# Fitting an antibody to the helices of an Hpt domain

How can one binder satisfy a surface that mixes greasy patches with histidines, amides and charges of both signs? Burying hydrocarbon is usually favorable, but a polar group stripped of water needs a new partner. An antibody Fv faces this problem on a mostly helical site of an Hpt domain-containing protein from Thiomicrospira.

Target: MSQILDYDNLNMLKDVIGDDLKAILKSFNEITPQLIGQLAQAINQQNAPEVRHHAHTLKGSAANVGAIELPALCYELENMGQAGELKGAEAIFSQIQTSYANLASAVNDYINTEL

Starting Fv: VH: EVQLVQSGAEVKKPGASVKVSCKASGYTFTDYDIYWVRQAPGQGLEWIGEIILLLNFINFNEKFKSRATLTVDTSTSTAYLELSSLRSEDTAVYYCARDEFDPYWGQGTLVTVSS VL: DIQMTQSPSSLSASVGDRVTITCKASQNIINDLAWFQQKPGKAPKGLIRSASSLASGVPSRFSGSGSGTDFTLTISSLQPEDFATYYCQQHSYFTITFGQGTKVEIK

Predicted structure:
């Protein structure tokens, strides 16, 4: 199974940013459904520049919290948006939705057990 | 169309503070992170810190954490860097930059610290 | 902290040469690597983002490759306007780190 969350990197982040990590992880789970919704709308409208933009934002945010699988999926959509070729974007987006559901649970578990 | 316009050059004495502004235009200010970098004469680029606007989080290079303050005014789309307790080695060109998605840099602000 | 080691620190080349600059990260950064060009007295200019994606308006002679820890910027046929200093930049894990720079000089 691919690792959803890199706990070694999260523990390093805890050392770097201290008490702020809990608030950042909570904010991530709060804003990410909106980011995913924006990405869905861009795909539905076939707006390749907006797909590129929203995929990039989601990729960066997920990578910052130590996600492994989600940034890779976002990178695929970002590349599709940059190329202007959105065929297959909904399949990748479906994987993004599943990856985030698992990630959100792992993040909440990390908050509750380690912070 | 995207522009980051910085405030003018400053000359300061050791021990003083400086506040550099960075006014953004041509994009939705709150959708992108702003980071600050400096370049001492003849030297490479050195990261100072960033504001992650989506997460409402400010992150610093540890070297500057005790002396640097990053703020934004979203009503004017302006970011600020304040650096206190200035020393001669703080003489540098200070840049604001938008994140690396479509990287845009301000024109730079020369801060000279001399007795 | 993530360290970025750039090489070479300088090189001399002629117009038309193929130039290769490398950047090594001290830990895995996936593709969170950008390349910048800076001319004397000017702000840096973005060339490559996400390791391999060309920024808008950048000539196709510039290319980036790599992932993980080892990254390369290539200029396929050096032009007079390409004599500058080049920096790699990583942005992972709430840190931003630059390489030391590579000065490309005319031979």
């Amino acid at each position: 199974m691919s690792q959803i969350l890199d706990y070694d990197n999260l523990n390093m982040l805890k050392d770097v940013i201290g008490d702020d990590l809990k608030a950042i992880l909570k904010s991530f789970n709060e804003i990410t459904p909106q980011l995913i919704g924006q990405l869905a709308q861009a795909i539905n409208q076939q707006n390749a520049p907006e797909v590129r933009h929203h995929a990039h934002t989601l990729k960066g945010s997920a990578a910052n919290v130590g996600a492994i699988e989600l940034p890779a999926l976002c990178y695929e959509l970002e590349n599709m948006g940059q190329a202007g070729e959105l065929k297959g974007a909904e399949a990748i987006f479906s994987q993004i939705q599943t990856s985030y559901a698992n990630l959100a649970s792992a993040v909440n578990d990390y908050i509750n057990t380690e912070l | 169309e995207v522009q980051l316009v910085q405030s003018g050059a400053e000359v300061k004495k050791p021990g003083a503070s400086v506040k550099v502004s960075c006014k953004a235009s041509g994009y939705t200010f709150t959708d992108y992170d702003i980071y600050w970098v400096r370049q001492a004469p003849g030297q490479g680029l050195e990261w100072i810190g960033e504001i992650i606007l989506l997460l409402n989080f400010i992150n610093f290079n540890e070297k500057f954490k005790s002396r640097a303050t990053l703020t934004v005014d979203t009503s004017t789309s302006t970011a600020y860097l304040e650096l206190s307790s200035l020393r001669s080695e703080d003489t540098a060109v200070y840049y604001c930059a938008r994140d690396e998605f479509d990287p845009y840099w301000g024109q730079g602000t020369l801060v000279t610290v001399s007795s | 902290d993530i360290q970025m080691t750039q090489s070479p620190s300088s090189l001399s080349a002629s117009v038309g040469d193929r130039v290769t600059i490398t950047c090594k990260a001290s830990q895995n950064i996936i593709n969170d690597l950008a390349w910048f060009q800076q001319k004397p007295g000017k702000a840096p200019k973005g060339l490559i983002r996400s390791a391999s994606s060309l920024a808008s308006g950048v000539p196709s002679r510039f290319s980036g490759s790599g992932s993980g820890t080892d990254f390369t910027l290539t200029i396929s046929s050096l032009q007079p306007e390409d004599f500058a200093t080049y920096y790699c930049q990583q942005h992972s894990y709430f840190t931003i780190t630059f390489g030391q720079g590579t000065k490309v000089e005319i031979k």

All structures and binding effects here are computed rather than measured, so they may be mistaken.

Binder residues are marked VH or VL and numbered sequentially along each chain; unmarked residues are the target's. Each variant is compared with the parent sequence, the best design so far.

## The VH CDR3 loop and neighboring VL loops

Q: VH F101 lies against R52, H53 and H56, while VH D102 has no steady contact. VL D32 grazes K59 and A63, and VL S53 hydrogen-bonds to Q82. What does VH F101G/D102Q with VL D32F/S53H do?

A: It is predicted to diminish binding. The variant cannot be placed reliably, so contacts offer no explanation.

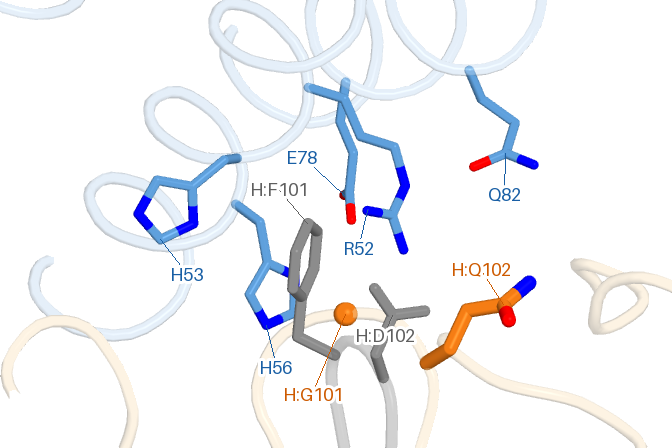
VH F101G/D102Q near R52, H53 and H56, with old side chains gray, new ones orange and target residues blue. Only one of the repeated predictions is pictured each time, with dashes for its possible hydrogen bonds; the text goes by what most predictions agree on, which may be fewer bonds.

Q: VL I30 has no steady partner, VL N31 rests on Y75, VL S52 brushes it, and VL Y93 covers N9. How does VL I30R/N31Y/S52T/Y93F fare?

A: Computed binding is about level, and the parent sequence stays. New hydrogen bonds reach Y75 and the backbone of A67, P71 and A72, and VL F93 adds G66. Losing the bond from VL S53 to Q82 may offset these gains.

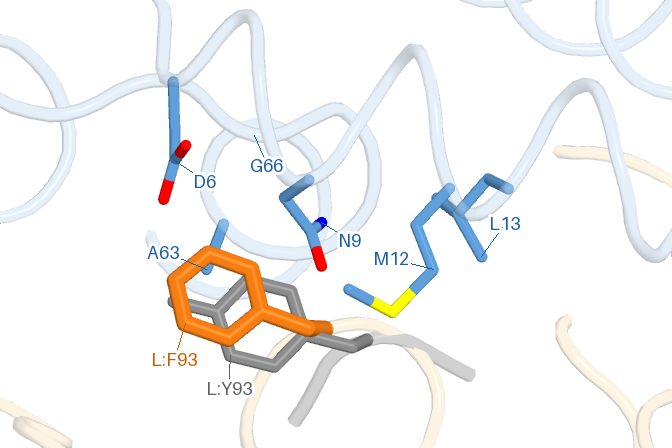
VL Y93F near D6, N9 and G66.

Q: VH D31 lacks a steady contact, VH N59 grazes I17, and VH F101 meets R52, H53 and H56. What about VH D31P/N59A/F101N?

A: Computed binding goes down, with no dependable pose to interpret. Removing the VH F101 ring may contribute, but that swap is not isolated.

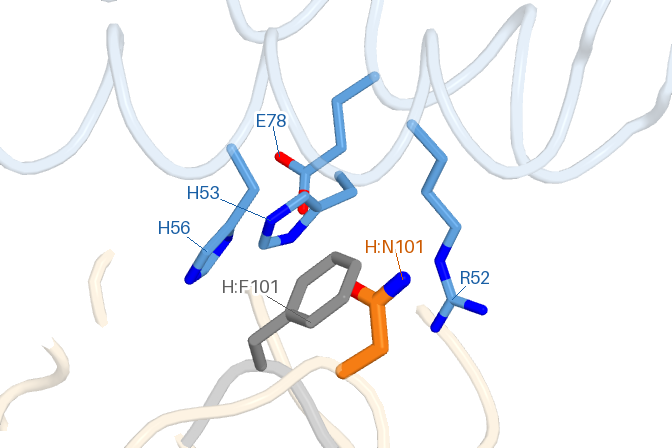
VH F101N, overlaid on the parent sequence's pose, near R52, H53 and H56.

Q: VH E100 skims H56, VH F101 covers R52, H53 and H56, and VL N31 touches Y75. What follows from VH E100D/F101T with VL N31F?

A: The set is predicted to boost binding and is carried forward. VH D100 hydrogen-bonds to H53, and VH T101 touches R52 and H56, bonding to R52 through its backbone. VL F31 spreads over K59, P71, A72 and Y75, while VL R49 no longer sits near the like-charged R52. Broader packing and less repulsion could both help.

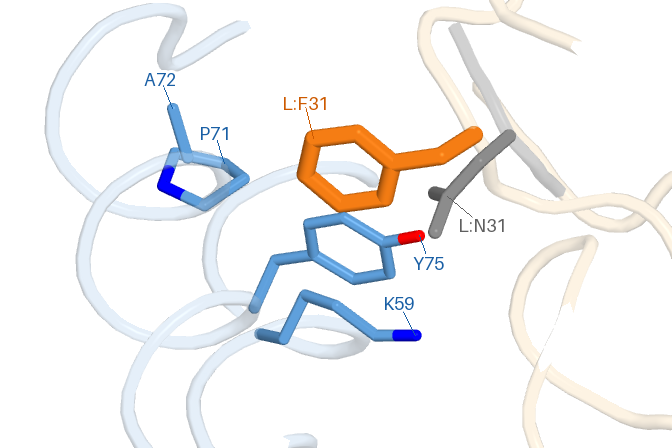
VL N31F with K59, P71, A72 and Y75.

Q: VH T101 now rests against R52 and H56. What does VH T101Y change?

A: Predicted binding hardly moves, so threonine stays. Tyrosine reaches E78 and Q82, but VL F31 loses K59 and Y75, and VL F94 loses a backbone bond to N64. Gains and losses may cancel.

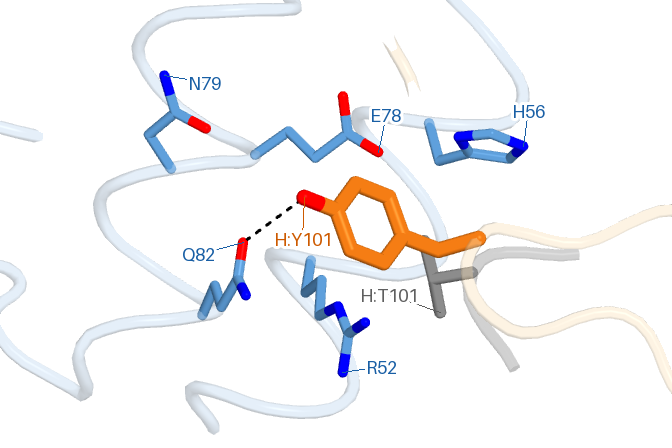
VH T101Y with R52, H56, E78 and Q82.

Q: VH D102 now forms a salt bridge with R52, VL S56 grazes that arginine, and VL S92 brushes N64. How does VH D102N with VL S56G/S92K compare?

A: Computed binding goes down, and no trustworthy pose emerges. Neutralizing a partner of R52 is a plausible but unproven cause.

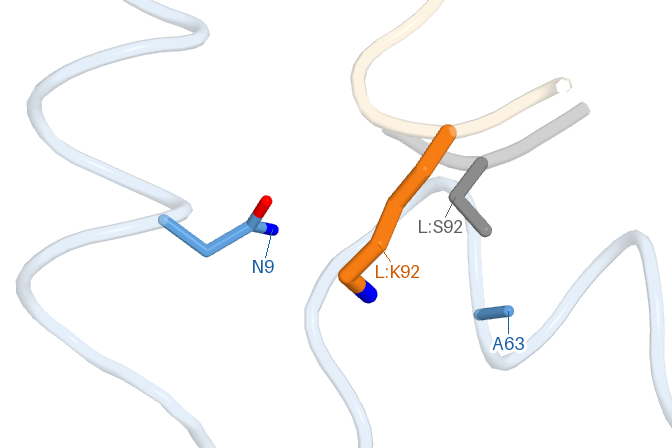
VL S92K near N9 and A63.

## The VL CDR3 loop and both CDR2 loops

Q: VL F94 contacts L13, I24, N64 and V65, and its backbone bonds to N64. What is the effect of VL F94L?

A: Computed binding goes up, and leucine joins the parent sequence. It touches only L13 and N64, and some contacts elsewhere disappear, so the contacts do not explain the gain.

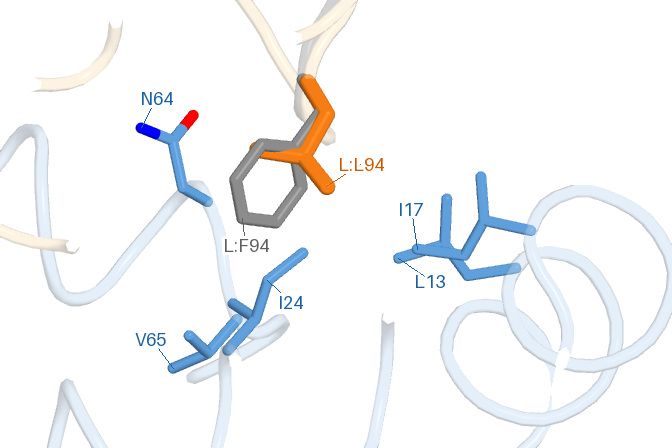
VL F94L with L13, I24, N64 and V65.

Q: VH I52 grazes N64, and VL I30 has no steady partner. VL Y93 bonds to D6 and covers N9 and G66, while VL L94 meets L13 and N64. What of VH I52N with VL I30Y/Y93L/L94F?

A: This variant is predicted to boost binding and becomes the parent sequence. The pose shifts. VL Y30 takes over the D6 bond and leans on I68, VL L93 touches N9, and the restored VL F94 regains I24. The backbones of VL L93 and VL F94 both bond to N64. The loops may fit better together, though no single swap can be credited.

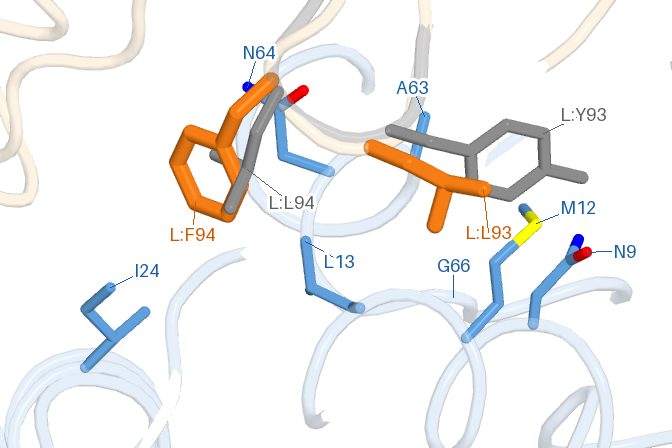
VL Y93L/L94F with N9, L13, I24 and N64.

Q: VL S52 only just reaches Y75. What does VL S52T do alone?

A: Computed binding stays much the same, and serine remains. Threonine makes an equally faint contact, so its extra methyl probably buries little.

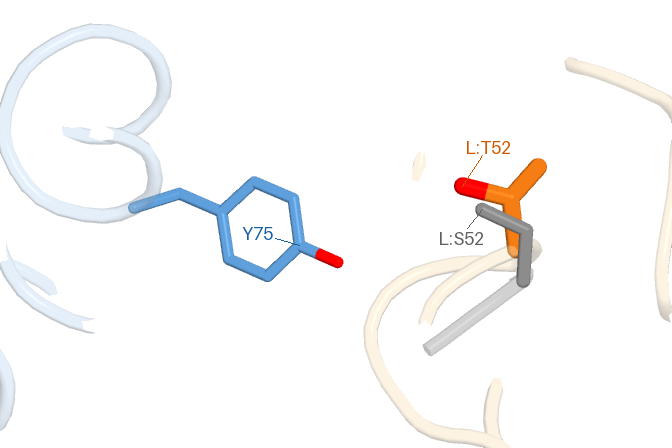
VL S52T beside Y75.

Q: VH L53 makes no steady contact with the target. What happens with VH L53F?

A: Computed binding goes up sharply, and the swap is kept. Phenylalanine has no steady target contact either. Elsewhere, VL R49 gains a bond to N79, while VH D31 loses H53 and VH D102 loses R52. These changes do not account for the gain; an indirect effect on loop shape is one possibility.

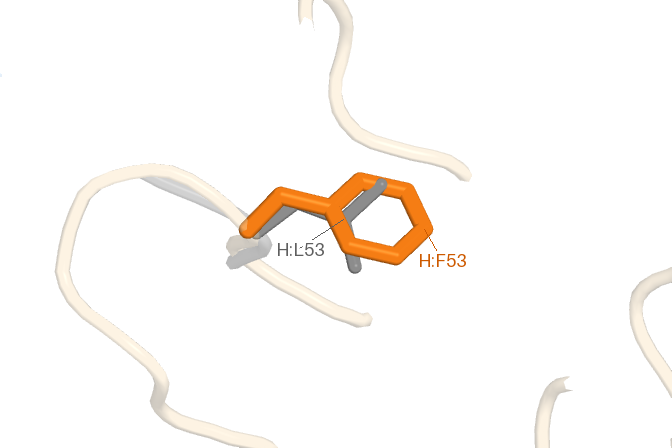
VH L53F, with no target residue close enough to draw.

## The polar patch around R52 and the surface around L13

Q: VH T101 hydrogen-bonds to R52 and E78. VL R49 pairs with E78 and bonds to N79, and VL S53 bonds to Y75 and N79. How does VH T101H with VL R49S/S53N fare?

A: These swaps are predicted to diminish binding. VH H101 meets R52 and H56, and VL N53 bonds to R52 and N79, but VL S49 scarcely reaches E78. The salt bridge from VH D100 to R52 also disappears. New hydrogen bonds may not repay the lost charge pairs.

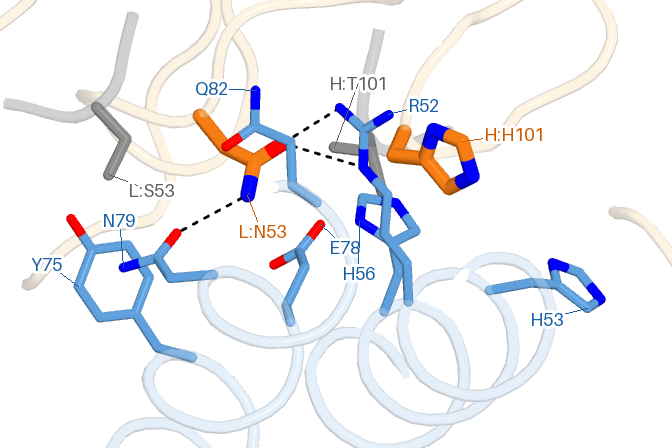
VH T101H and VL S53N with R52, H56, E78 and N79.

Q: VH T101 engages R52 and E78, VL F31 covers P71, A72 and Y75, and VL L93 lies against N9 and L13. What comes of VH T101L with VL F31G/L93F?

A: Computed binding goes down steeply. VH L101 touches R52 and H56 without threonine's hydrogen bonds, VL G31 has no steady contact, and VL F93 trades L13 for G66. Uncovering the Y75 patch probably hurts, though each swap could contribute.

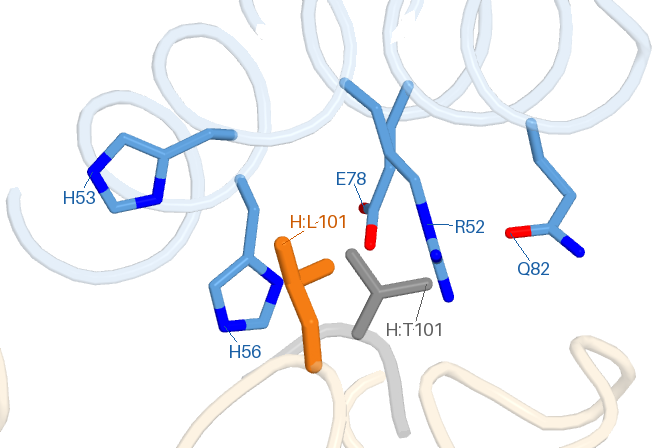
VH T101L with R52, H56 and E78.

Q: VL F94 nestles against L13, I24 and N64, with a backbone bond to N64. What does VL F94W do?

A: It is predicted to diminish binding greatly. Tryptophan reaches I17 but gives up N64, while VH L55 loses S27 and VH F57 loses I17 and D20. The larger ring may crowd the neighboring VH loop away from the target.

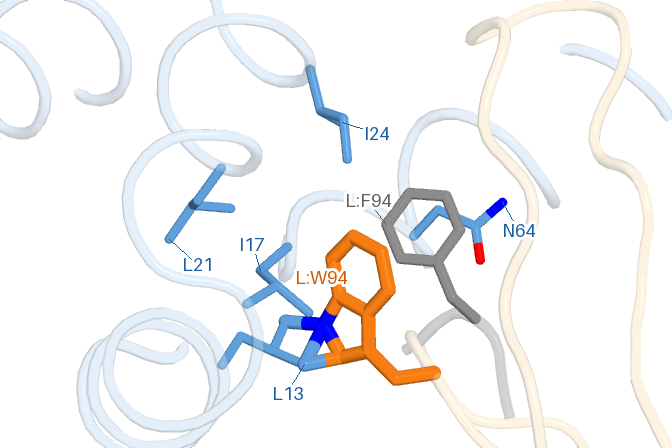
VL F94W with L13, I17, I24 and N64.

Q: VH N52 brushes N64, VH F53 has no steady partner, and VL L93 touches N9 and L13 and bonds to N64. What about VH N52I/F53L with VL L93W?

A: Computed binding goes far down. VL W93 lies on D6 and N9, losing L13 and the N64 bond. The variant also undoes the favorable VH L53F, so tryptophan cannot take all the blame.

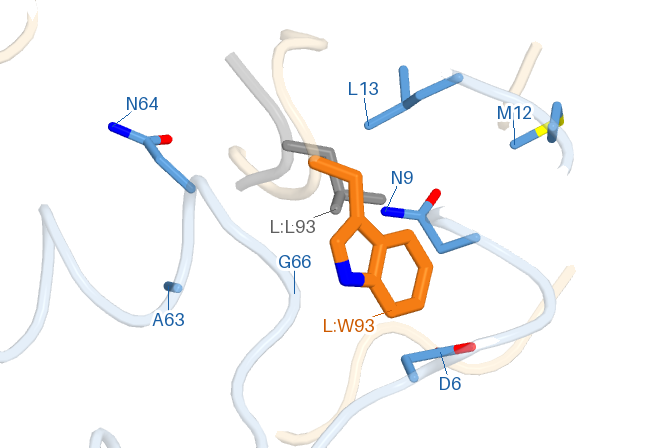
VL L93W with D6, N9, L13 and N64.

Q: VH D31 grazes H53, and VL D32 grazes A63. VL L93 and VL F94 both touch L13 and bond to N64. How does VH D31Q with VL D32E/L93E/F94W compare?

A: The combination is predicted to diminish binding severely. VH Q31, VL E32 and VL E93 make only glancing contacts. VL W94 keeps N64, yet the VH contacts with I17, D20 and S27 vanish again. Crowding and a charge in place of leucine are both likely costs.

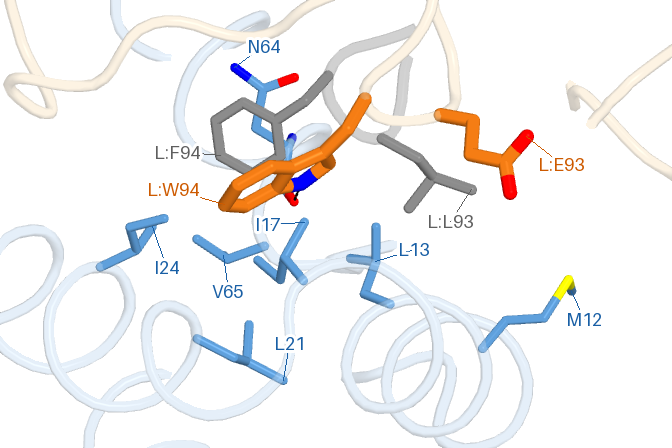
VL L93E/F94W with L13, I17, I24 and N64.

Q: VH D100 forms a salt bridge with R52. What follows from VH D100N?

A: Computed binding goes down. Asparagine merely brushes H56, and although VH D102 takes over R52, hydrogen bonds to H56, N79 and Q82 are lost. Since the two side chains are similar in size, the charge probably organizes this network.

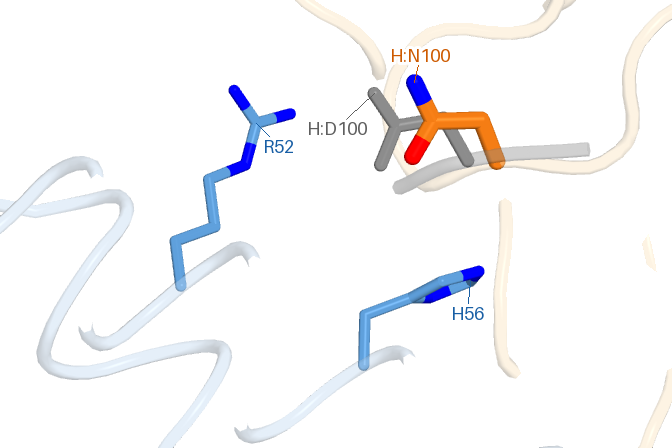
VH D100N with R52 and H56.

Q: VL L93 presses on N9 and L13, its backbone bonded to N64. What is the effect of VL L93S?

A: Serine is predicted to diminish binding by a wide margin. It hydrogen-bonds to N9, but leucine's packing and the N64 bond go, as does the bond from VL Q27 to N9. A small polar group seems a poor substitute for hydrocarbon here.

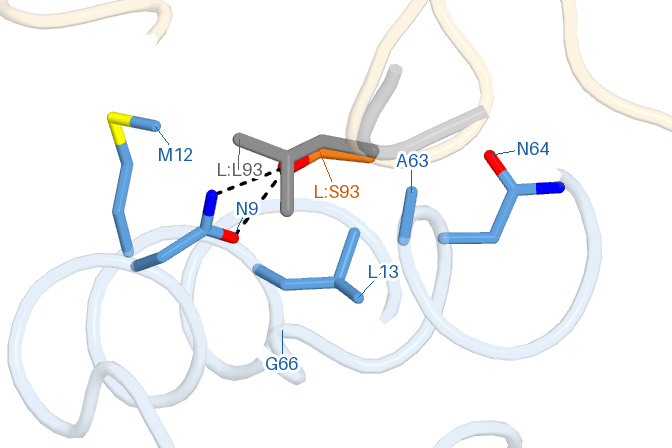
VL L93S with N9, L13 and N64.

## The whole interface

The best design carries VH I52N/L53F/E100D/F101T and VL I30Y/N31F/Y93L. Its interface is modelled with confidence, and its computed binding is far above that of the starting Fv.

Final Fv: VH: EVQLVQSGAEVKKPGASVKVSCKASGYTFTDYDIYWVRQAPGQGLEWIGEINFLLNFINFNEKFKSRATLTVDTSTSTAYLELSSLRSEDTAVYYCARDDTDPYWGQGTLVTVSS VL: DIQMTQSPSSLSASVGDRVTITCKASQNIYFDLAWFQQKPGKAPKGLIRSASSLASGVPSRFSGSGSGTDFTLTISSLQPEDFATYYCQQHSLFTITFGQGTKVEIK

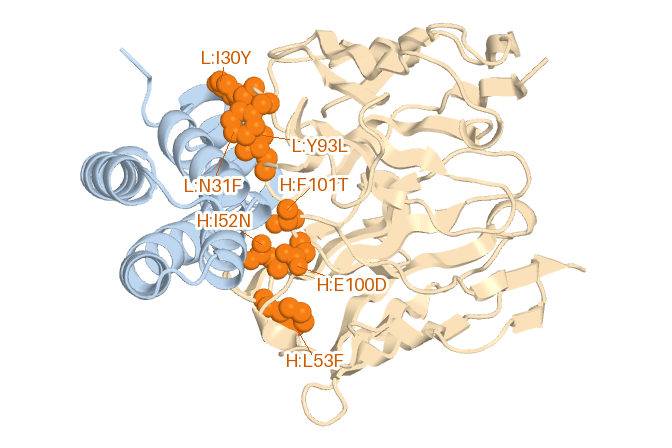
The final complex, with the target pale blue, the binder pale orange and side chains that differ from the start as orange spheres.

Around R52, H56 and E78, the predictions favor matched charges and hydrogen bonds: aspartate at VH 100, supported by VH D99, VH D102 and VL R49. Threonine suits VH 101, with tyrosine about equal where tried.

Elsewhere they favor well-sized packing groups: leucine at VL 93 against N9 and L13, and leucine or phenylalanine at VL 94. Aromatic rings at VL 30 and VL 31 cover I68 and the Y75 patch, though neither is tested alone. VH L54, VH L55 and VH F57, never varied, cover the stretch from I17 to L35. Phenylalanine at VH 53 is strongly favored despite lacking steady target contact.

The predictions argue most clearly against tryptophan at VL 94, serine at VL 93 and asparagine at VH 100. With less certainty, they also discourage stripping the ring from VL 31 or the charge from VL 49.